Engineer: The binder covers a largely helical, lysine-rich patch of RemH, a gliding motility protein from Flavobacterium, along with neighboring loop residues.

The target sequence: MRTIKLLYILTFTILCVSFGYSQSRLIITGKTTVTKFHEQKELEAMKKGQLIDLYVERTNAFTYSLHLIGLTTDPKTTAKDLGIIETPEIVKQLDTKRAIEADFANKMATFERIFLPYVDKIELISSILFYEGILKKISN

The starting antibody Fv: VH: EVQLQQSGTVLARPGASVKMSCEASGYTYTRAYSHWLKKRPGQGLEWIGTIDPEYGEISYNQRFKGKAKLTAVTSTSTAYMELSSLTNEDSAVYYCTREYSTRPGINVEAYWGQGTTLTVSS VL: DIQMTQTTSSLSASLGDRVTISCRASQDIVGFLTWYQQKPDGTVKLLIYYASNLASGVPSRFSGSGSGTDYSLTISNLEQEDVANYFCQQDTADSSTFGGGTKLEIK

Co-folded model of the target and the binder:
Amino acid sequence: MRTIKLLYILTFTILCVSFGYSQSRLIITGKTTVTKFHEQKELEAMKKGQLIDLYVERTNAFTYSLHLIGLTTDPKTTAKDLGIIETPEIVKQLDTKRAIEADFANKMATFERIFLPYVDKIELISSILFYEGILKKISN
Amino acid sequence: EVQLQQSGTVLARPGASVKMSCEASGYTYTRAYSHWLKKRPGQGLEWIGTIDPEYGEISYNQRFKGKAKLTAVTSTSTAYMELSSLTNEDSAVYYCTREYSTRPGINVEAYWGQGTTLTVSS
Amino acid sequence: DIQMTQTTSSLSASLGDRVTISCRASQDIVGFLTWYQQKPDGTVKLLIYYASNLASGVPSRFSGSGSGTDYSLTISNLEQEDVANYFCQQDTADSSTFGGGTKLEIK
């Protein structure tokens, strides 16, 4: 009876821990990397819609990293890595931060897609190269 | 599954105009490019033009400027091509193709319509 | 417009062979080169995009290479199902033009 109770408590505790534990929250909550940086000649050969997509991707990546550059540039950094104790209240605040960042990125992307078609192709290419330069420096 | 359904065979007289359609069904992406191509027997594929329906950007083969007019309606996922001042040289099979990306700048998928046959006869 | 040339219009090879199909552009297309397979029933399938990227669901025996004006499609370990017409397309900002095609047959 005592051994069966202890085994049941242990198995229940292991099961609860397995289902109840999550990985520590990531501090950078969106994609801050780009798969490929482009040369000017490549960008000049692209259609404007492709250039708009690249611009939005680069500005989104920058948005997710901008307010955190001084703390970390590693996308795998967790709250635990920074010494943050993840109480229920802190986890709620981290989840709220994630939701706000996603909403901001989406709204800015929508706005950019509205006005970028009116931007000259040369200016769009220059801007893409500018943000790529920043993203390269941040990742070093 | 993505499918492109083109409008049916057209019989036309010289000097007339015709408007063809190309409707995408199944899963579609908002940043799809629609290409229009001409195929005559014994000839290779001729590119007529390309339309980006999201941004309204259009490119024409110089040979088809004034001949072809490309439009699109994003809400119905339908691209259109109008050919004007028809001659016997316009008798061909016309294909629409649609190219889109599942990830910006990385992945490309392309689909072809079944073709629309246009016959221009006196 | 940019002219796309496939100098070989027909190619015969044996099962298991490695074949290479060439495509040349009249000017630098910066790797914006697509390869298509047209089966005898007329259906067209995307094989390679951006010169060297294998499209989803395409066997790894297909590969693309090249830069500037000169591009190649390579089929290793040729199979009966590879009997088709293979053509290239450049798709840059101002135009989208096609090569004349290379018809591959098994001897």

Analyst: Every structure and effect here comes from prediction, not measurement. Numbering runs sequentially along each chain. Binder residues are marked VH or VL, and unmarked residues are the target's. The baseline is the best design so far.

Engineer: The first trial is VH R31H+R103G+G105F. VH Arg31 forms a salt bridge with Asp53 but lies near Arg113, VH Arg103 lies near Lys31, and VH Gly105 has no steady contact. Does this weaken the interaction?

Analyst: No, the predicted interaction tightens, and this becomes the baseline. VH His31 hydrogen-bonds to Asp53, VH Gly103 makes no steady contact, and VH Phe105 packs against Met46 and Gln50. Less repulsion between positive charges and added packing may both help, though no swap is isolated.

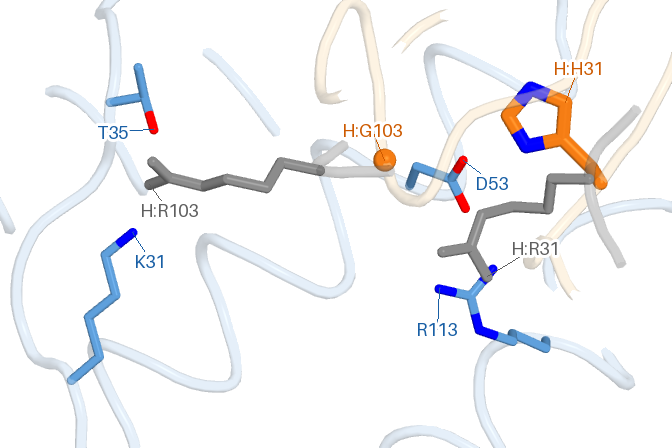
VH R31H and R103G near Lys31, Thr35, Asp53 and Arg113, with old side chains gray, new ones orange and target residues blue. Here and below, any dashes link polar atoms that lie close in one sampled model; the text follows the consensus of the predictions, so the two can differ.

Engineer: In VH T50V+E57A, the threonine grazes Lys47, while the glutamate rests against Lys48 and hydrogen-bonds to its backbone. How does this rank against the baseline?

Analyst: The baseline is predicted to bind far more strongly. The variant has no reliable placement, so its contacts can't be read. Removing an acidic hydrogen-bonding group beside lysines is a plausible cause.

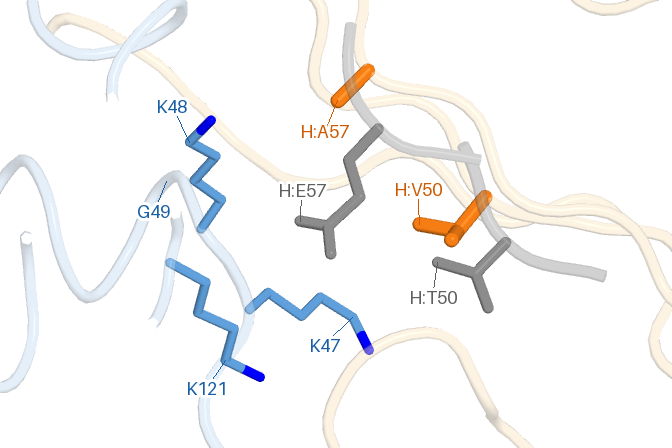
VH T50V and E57A near Lys47, Lys48 and Gly49.

Engineer: Take VH T30S+D52S with VL Y50T. VH Thr30 has no steady contact, VH Asp52 brushes Gly49, and VL Tyr50 hydrogen-bonds to Lys36 and Glu42. Would this outcompete the baseline?

Analyst: No, it is predicted to lose badly, and again its position is uncertain. Threonine probably lacks the tyrosine's reach, but either serine could also contribute.

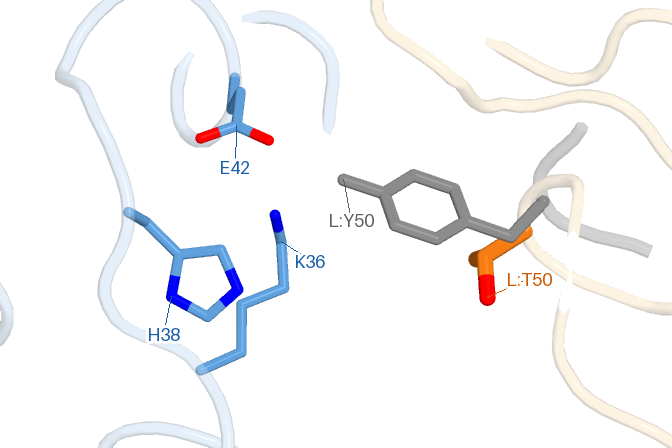
VL Y50T near Lys36, His38 and Glu42.

Engineer: VH Y29S+E54M replaces residues without steady target contacts. Does the binder hold on more or less avidly?

Analyst: More avidly, the prediction suggests, and both swaps are kept. VH Ser29 stays out of contact and VH Met54 just reaches Arg113. VH Tyr55 gains packing on Arg113 and a hydrogen bond to Asp53, while VH Pro104 replaces VH Phe105 against Gln50. The benefit may come indirectly, from loops settling differently.

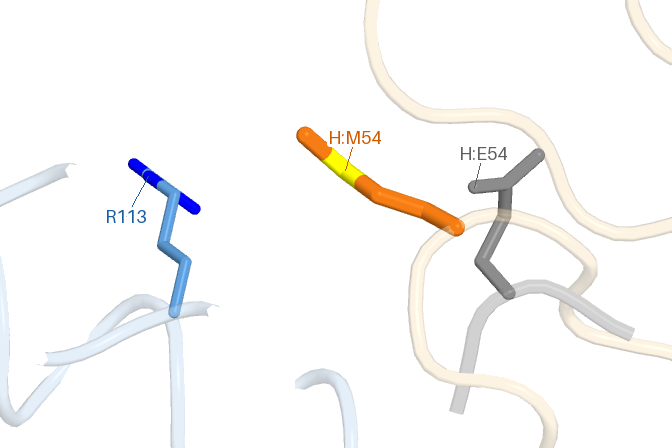
VH E54M beside Arg113.

Engineer: VL Asp91, in CDR-L3, forms a salt bridge with Lys47. Does VL D91Y help, hurt or do nothing?

Analyst: It hurts predicted binding severely. Only a backbone hydrogen bond links the tyrosine to Lys47, and VH Pro104 loses Gln50, Asp53 and Leu54. The lysine seems to need a compact, negatively charged partner.

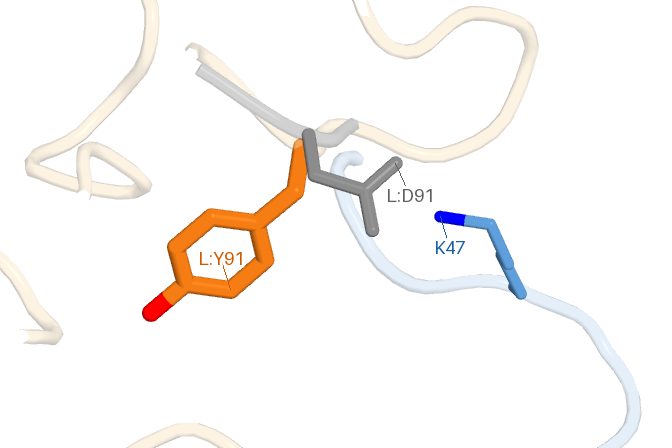
VL D91Y beside Lys47.

Engineer: VH Ile106, in CDR-H3, lies against Thr35. Where does VH I106G stand relative to the baseline?

Analyst: Behind it in predicted binding. Glycine loses Thr35, and VL Phe32 and VL Tyr50 both lose Glu42. The branched side chain probably supplies packing and steadies this edge of the interface.

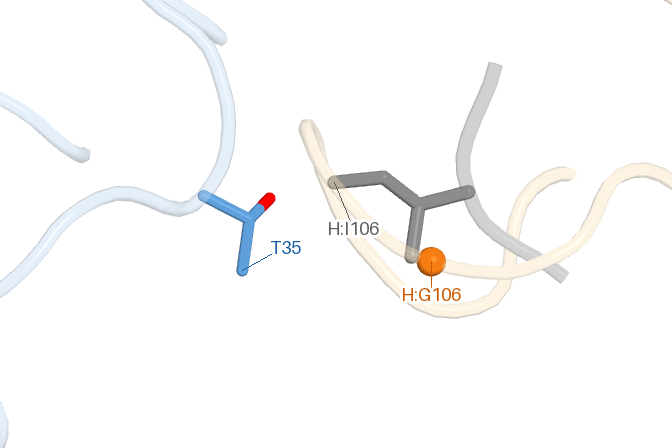
VH I106G beside Thr35.

Engineer: Consider VH M54W with VL F32R. The methionine skims Arg113, and the phenylalanine covers Glu42, Ala45 and Met46. Does this weaken the interaction?

Analyst: Yes, sharply, in the prediction. VH Trp54 finds no steady contact. VL Arg32 keeps Ala45 and Met46 and hydrogen-bonds to Gln50, but loses Glu42 and brings positive charge near Lys47. That repulsion may contribute, although the swaps aren't separated.

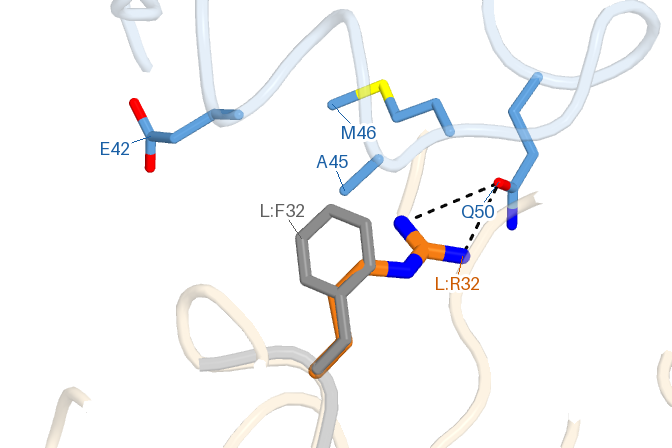
VL F32R near Glu42, Ala45, Met46 and Gln50.

Engineer: Now VH Y33Q+H35Q with VL F32S. VH Tyr33 packs against Lys47 and hydrogen-bonds to the Gln50 backbone, VH His35 grazes Lys47, and VL Phe32 covers Glu42, Ala45 and Met46. Which is stronger, variant or baseline?

Analyst: The baseline, by a wide predicted margin. VH Gln33 only brushes Lys47, and the other replacements make no steady contact. Stripping out these rings likely removes much of the surface that fits around the target.

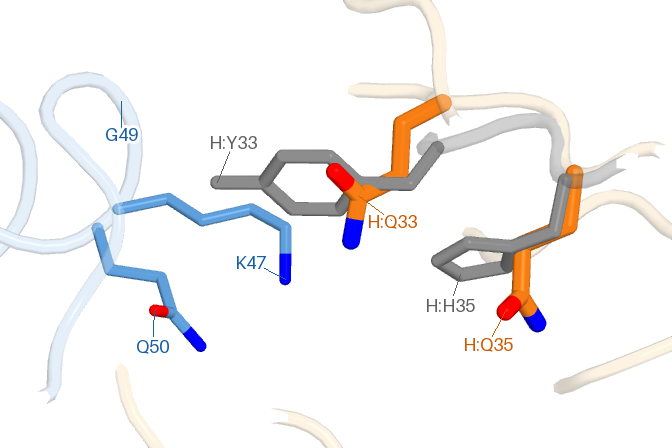
VH Y33Q and H35Q near Lys47, Gly49 and Gln50.

Engineer: VL Tyr50, in CDR-L2, currently leans on Lys36 and hydrogen-bonds to Glu42. Would VL Y50H outcompete the baseline?

Analyst: No, it would be expected to lose. Histidine keeps neither contact, perhaps because its ring is smaller and more polar.

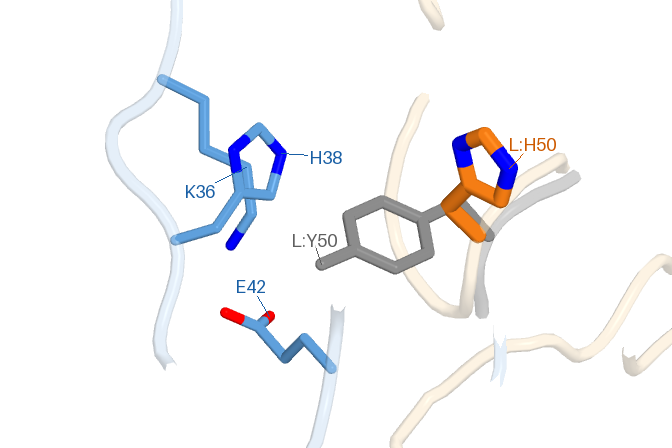
VL Y50H near Lys36, His38 and Glu42.

Engineer: VH Y33V with VL D28N changes the tyrosine against Lys47 and Gln50, and an aspartate salt-bridged to Lys41. More or less avid?

Analyst: Less avid, as modelled. Neither replacement holds a steady contact. Valine is short and has no hydroxyl, and asparagine has no charge, so either loss could explain it.

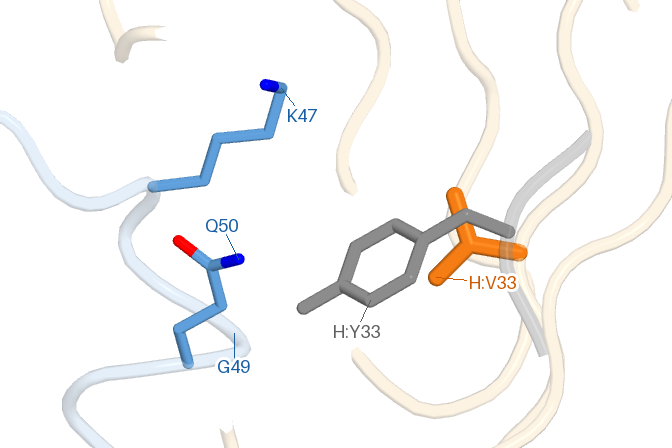
VH Y33V near Lys47, Gly49 and Gln50.

Engineer: VH Y33I+F105Q changes that same tyrosine and the phenylalanine resting on Met46. How do you rate it?

Analyst: It hurts, by prediction. VH Ile33 hardly reaches Lys47, and VH Gln105 has no steady contact. VH Ile106 picks up Met46 and Gln50, but VH Pro104 loses its packing. That rearrangement apparently can't compensate for the missing rings.

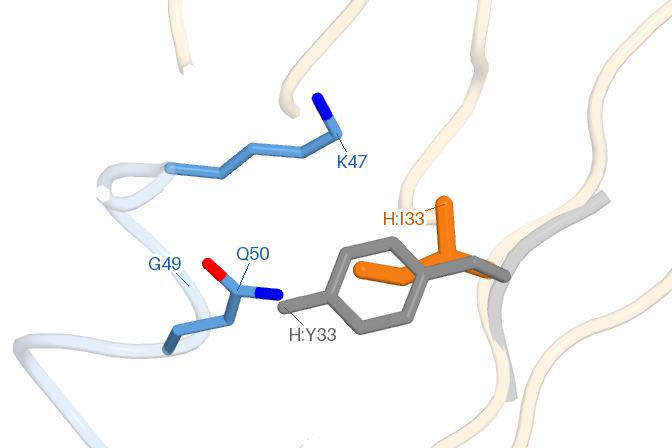
VH Y33I near Lys47, Gly49 and Gln50.

Engineer: VH Y33Q+Y55G also changes VH Tyr55, which packs against Gly49, Ile52, Arg113 and Pro117 and hydrogen-bonds to Asp53 and Arg113. Where does this variant stand?

Analyst: Far behind the baseline in the prediction, with no dependable binding arrangement. Glycine offers neither ring nor hydroxyl, which probably compounds the loss of VH Tyr33.

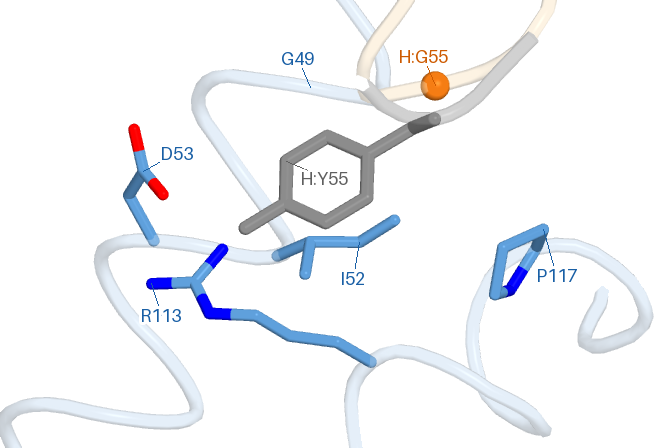
VH Y55G near Gly49, Ile52, Asp53, Arg113 and Pro117.

Engineer: VH Pro53, in CDR-H2, has no steady target contact. Does VH P53L weaken the interaction?

Analyst: No, the computed interaction tightens, making this the baseline. Leucine makes no steady contact either, while VH Glu57 loses its packing on Lys48 and VL Thr92 its backbone hydrogen bond to Lys47. The contacts don't explain the gain, though replacing proline might relax the loop.

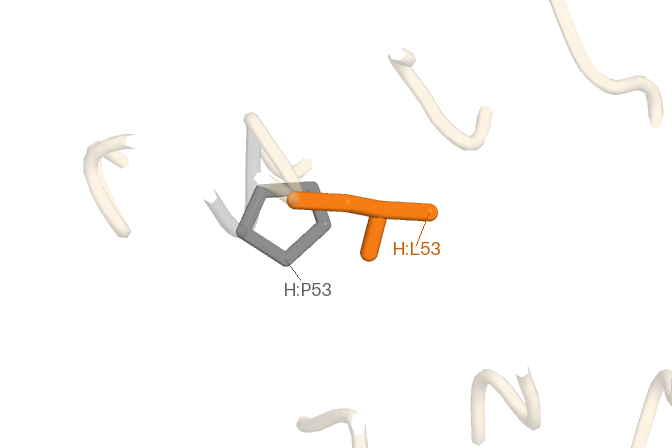
VH P53L, with no target residue close enough to be drawn.

Engineer: In VH P104F with VL F32L, the proline sits against Asp53 and Leu54, and the phenylalanine against Glu42, Ala45 and Met46. How does this rank?

Analyst: The baseline is predicted to be stronger. VH Phe104 keeps only Leu54, VL Leu32 loses Glu42, and hydrogen bonds from VH Tyr55 to Asp53 and VL Tyr50 to Glu42 disappear. A bulkier loop residue or a smaller VL side chain could each disturb the fit.

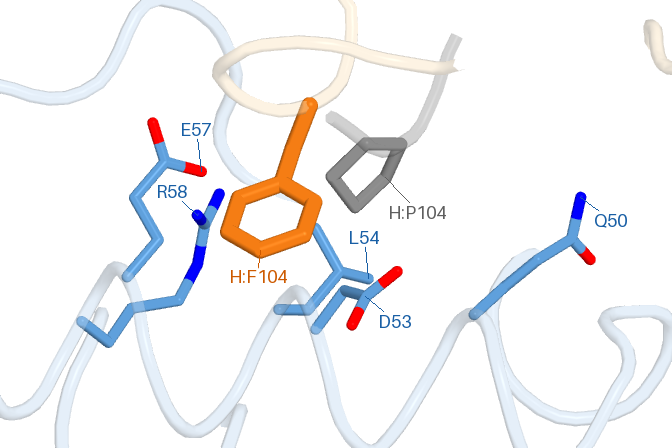
VH P104F near Gln50, Asp53 and Leu54.

Engineer: VH P104Y with VL F32V starts from those same contacts. Would it outcompete the baseline?

Analyst: No, it is predicted to lose. VH Tyr104 packs against the target's Asp53 and Glu57, giving up Leu54, and VL Val32 merely grazes Ala45. Valine looks too small to cover that patch, but the proline swap may share the cost.

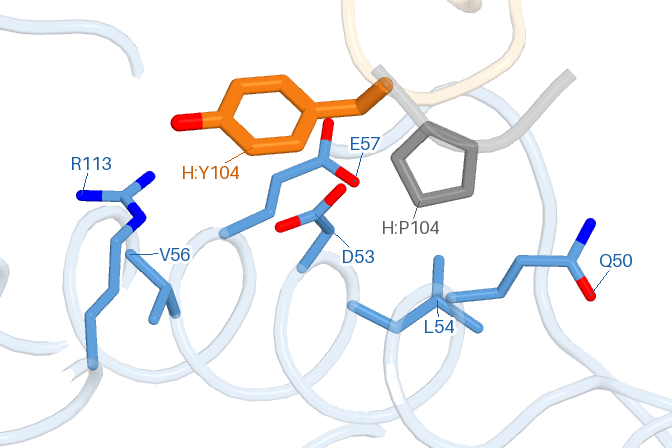
VH P104Y near the target's Asp53, Leu54 and Glu57.

Engineer: VL Tyr50 hydrogen-bonds to Glu42 in this baseline. After VL Y50F, is binding more or less avid?

Analyst: Apparently neither. Predicted binding is about the same, so the baseline stays. Phenylalanine gives up the hydrogen bond and packs against Lys36. Given the histidine result, a six-membered ring seems to matter more than the hydroxyl.

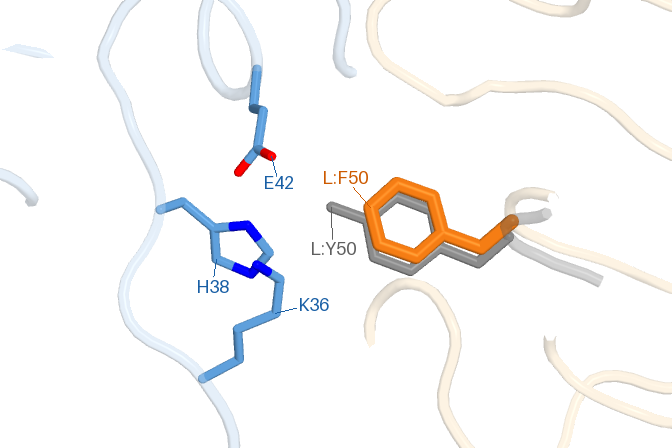
VL Y50F near Lys36, His38 and Glu42.

Engineer: Which design is best overall?

Analyst: The one carrying VH Y29S+R31H+P53L+E54M+R103G+G105F, with VL unchanged. It is predicted to bind far better than the start, with a confidently modelled interface.

Its sequence: VH: EVQLQQSGTVLARPGASVKMSCEASGYTSTHAYSHWLKKRPGQGLEWIGTIDLMYGEISYNQRFKGKAKLTAVTSTSTAYMELSSLTNEDSAVYYCTREYSTGPFINVEAYWGQGTTLTVSS VL: DIQMTQTTSSLSASLGDRVTISCRASQDIVGFLTWYQQKPDGTVKLLIYYASNLASGVPSRFSGSGSGTDYSLTISNLEQEDVANYFCQQDTADSSTFGGGTKLEIK

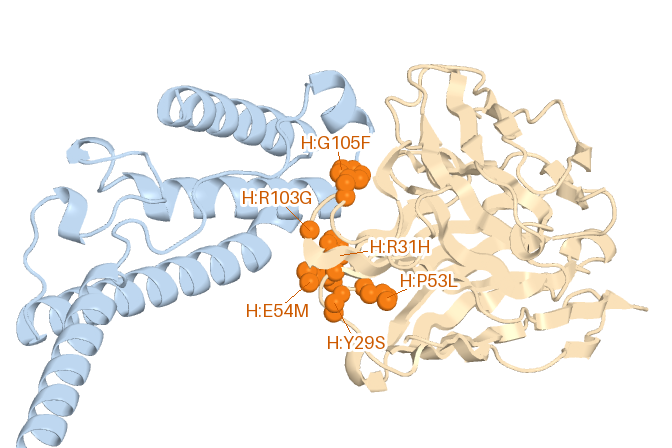
The whole final complex, with the target pale blue, the binder pale orange and side chains that differ from the start as orange spheres.

Engineer: What does this target want from a binder?

Analyst: The predictions favor acidic partners for its lysines, most clearly VL Asp91 for Lys47, and possibly VL Asp28 for Lys41. Single swaps also support a hydrophobic side chain at VH 106 against Thr35, tyrosine or phenylalanine at VL 50, and leucine over proline at VH 53.

Combined swaps suggest keeping VH Tyr33 against Lys47 and Gln50, VH Tyr55 between Ile52 and Arg113, and VL Phe32 and VH Phe105 around Met46. Asp53 appears suited by hydrogen bonding from VH His31 and compact packing from VH Pro104. The predictions favor avoiding smaller replacements for those aromatic rings, loss of acidic groups facing lysines, and positive charge near Lys31, Lys47 or Arg113.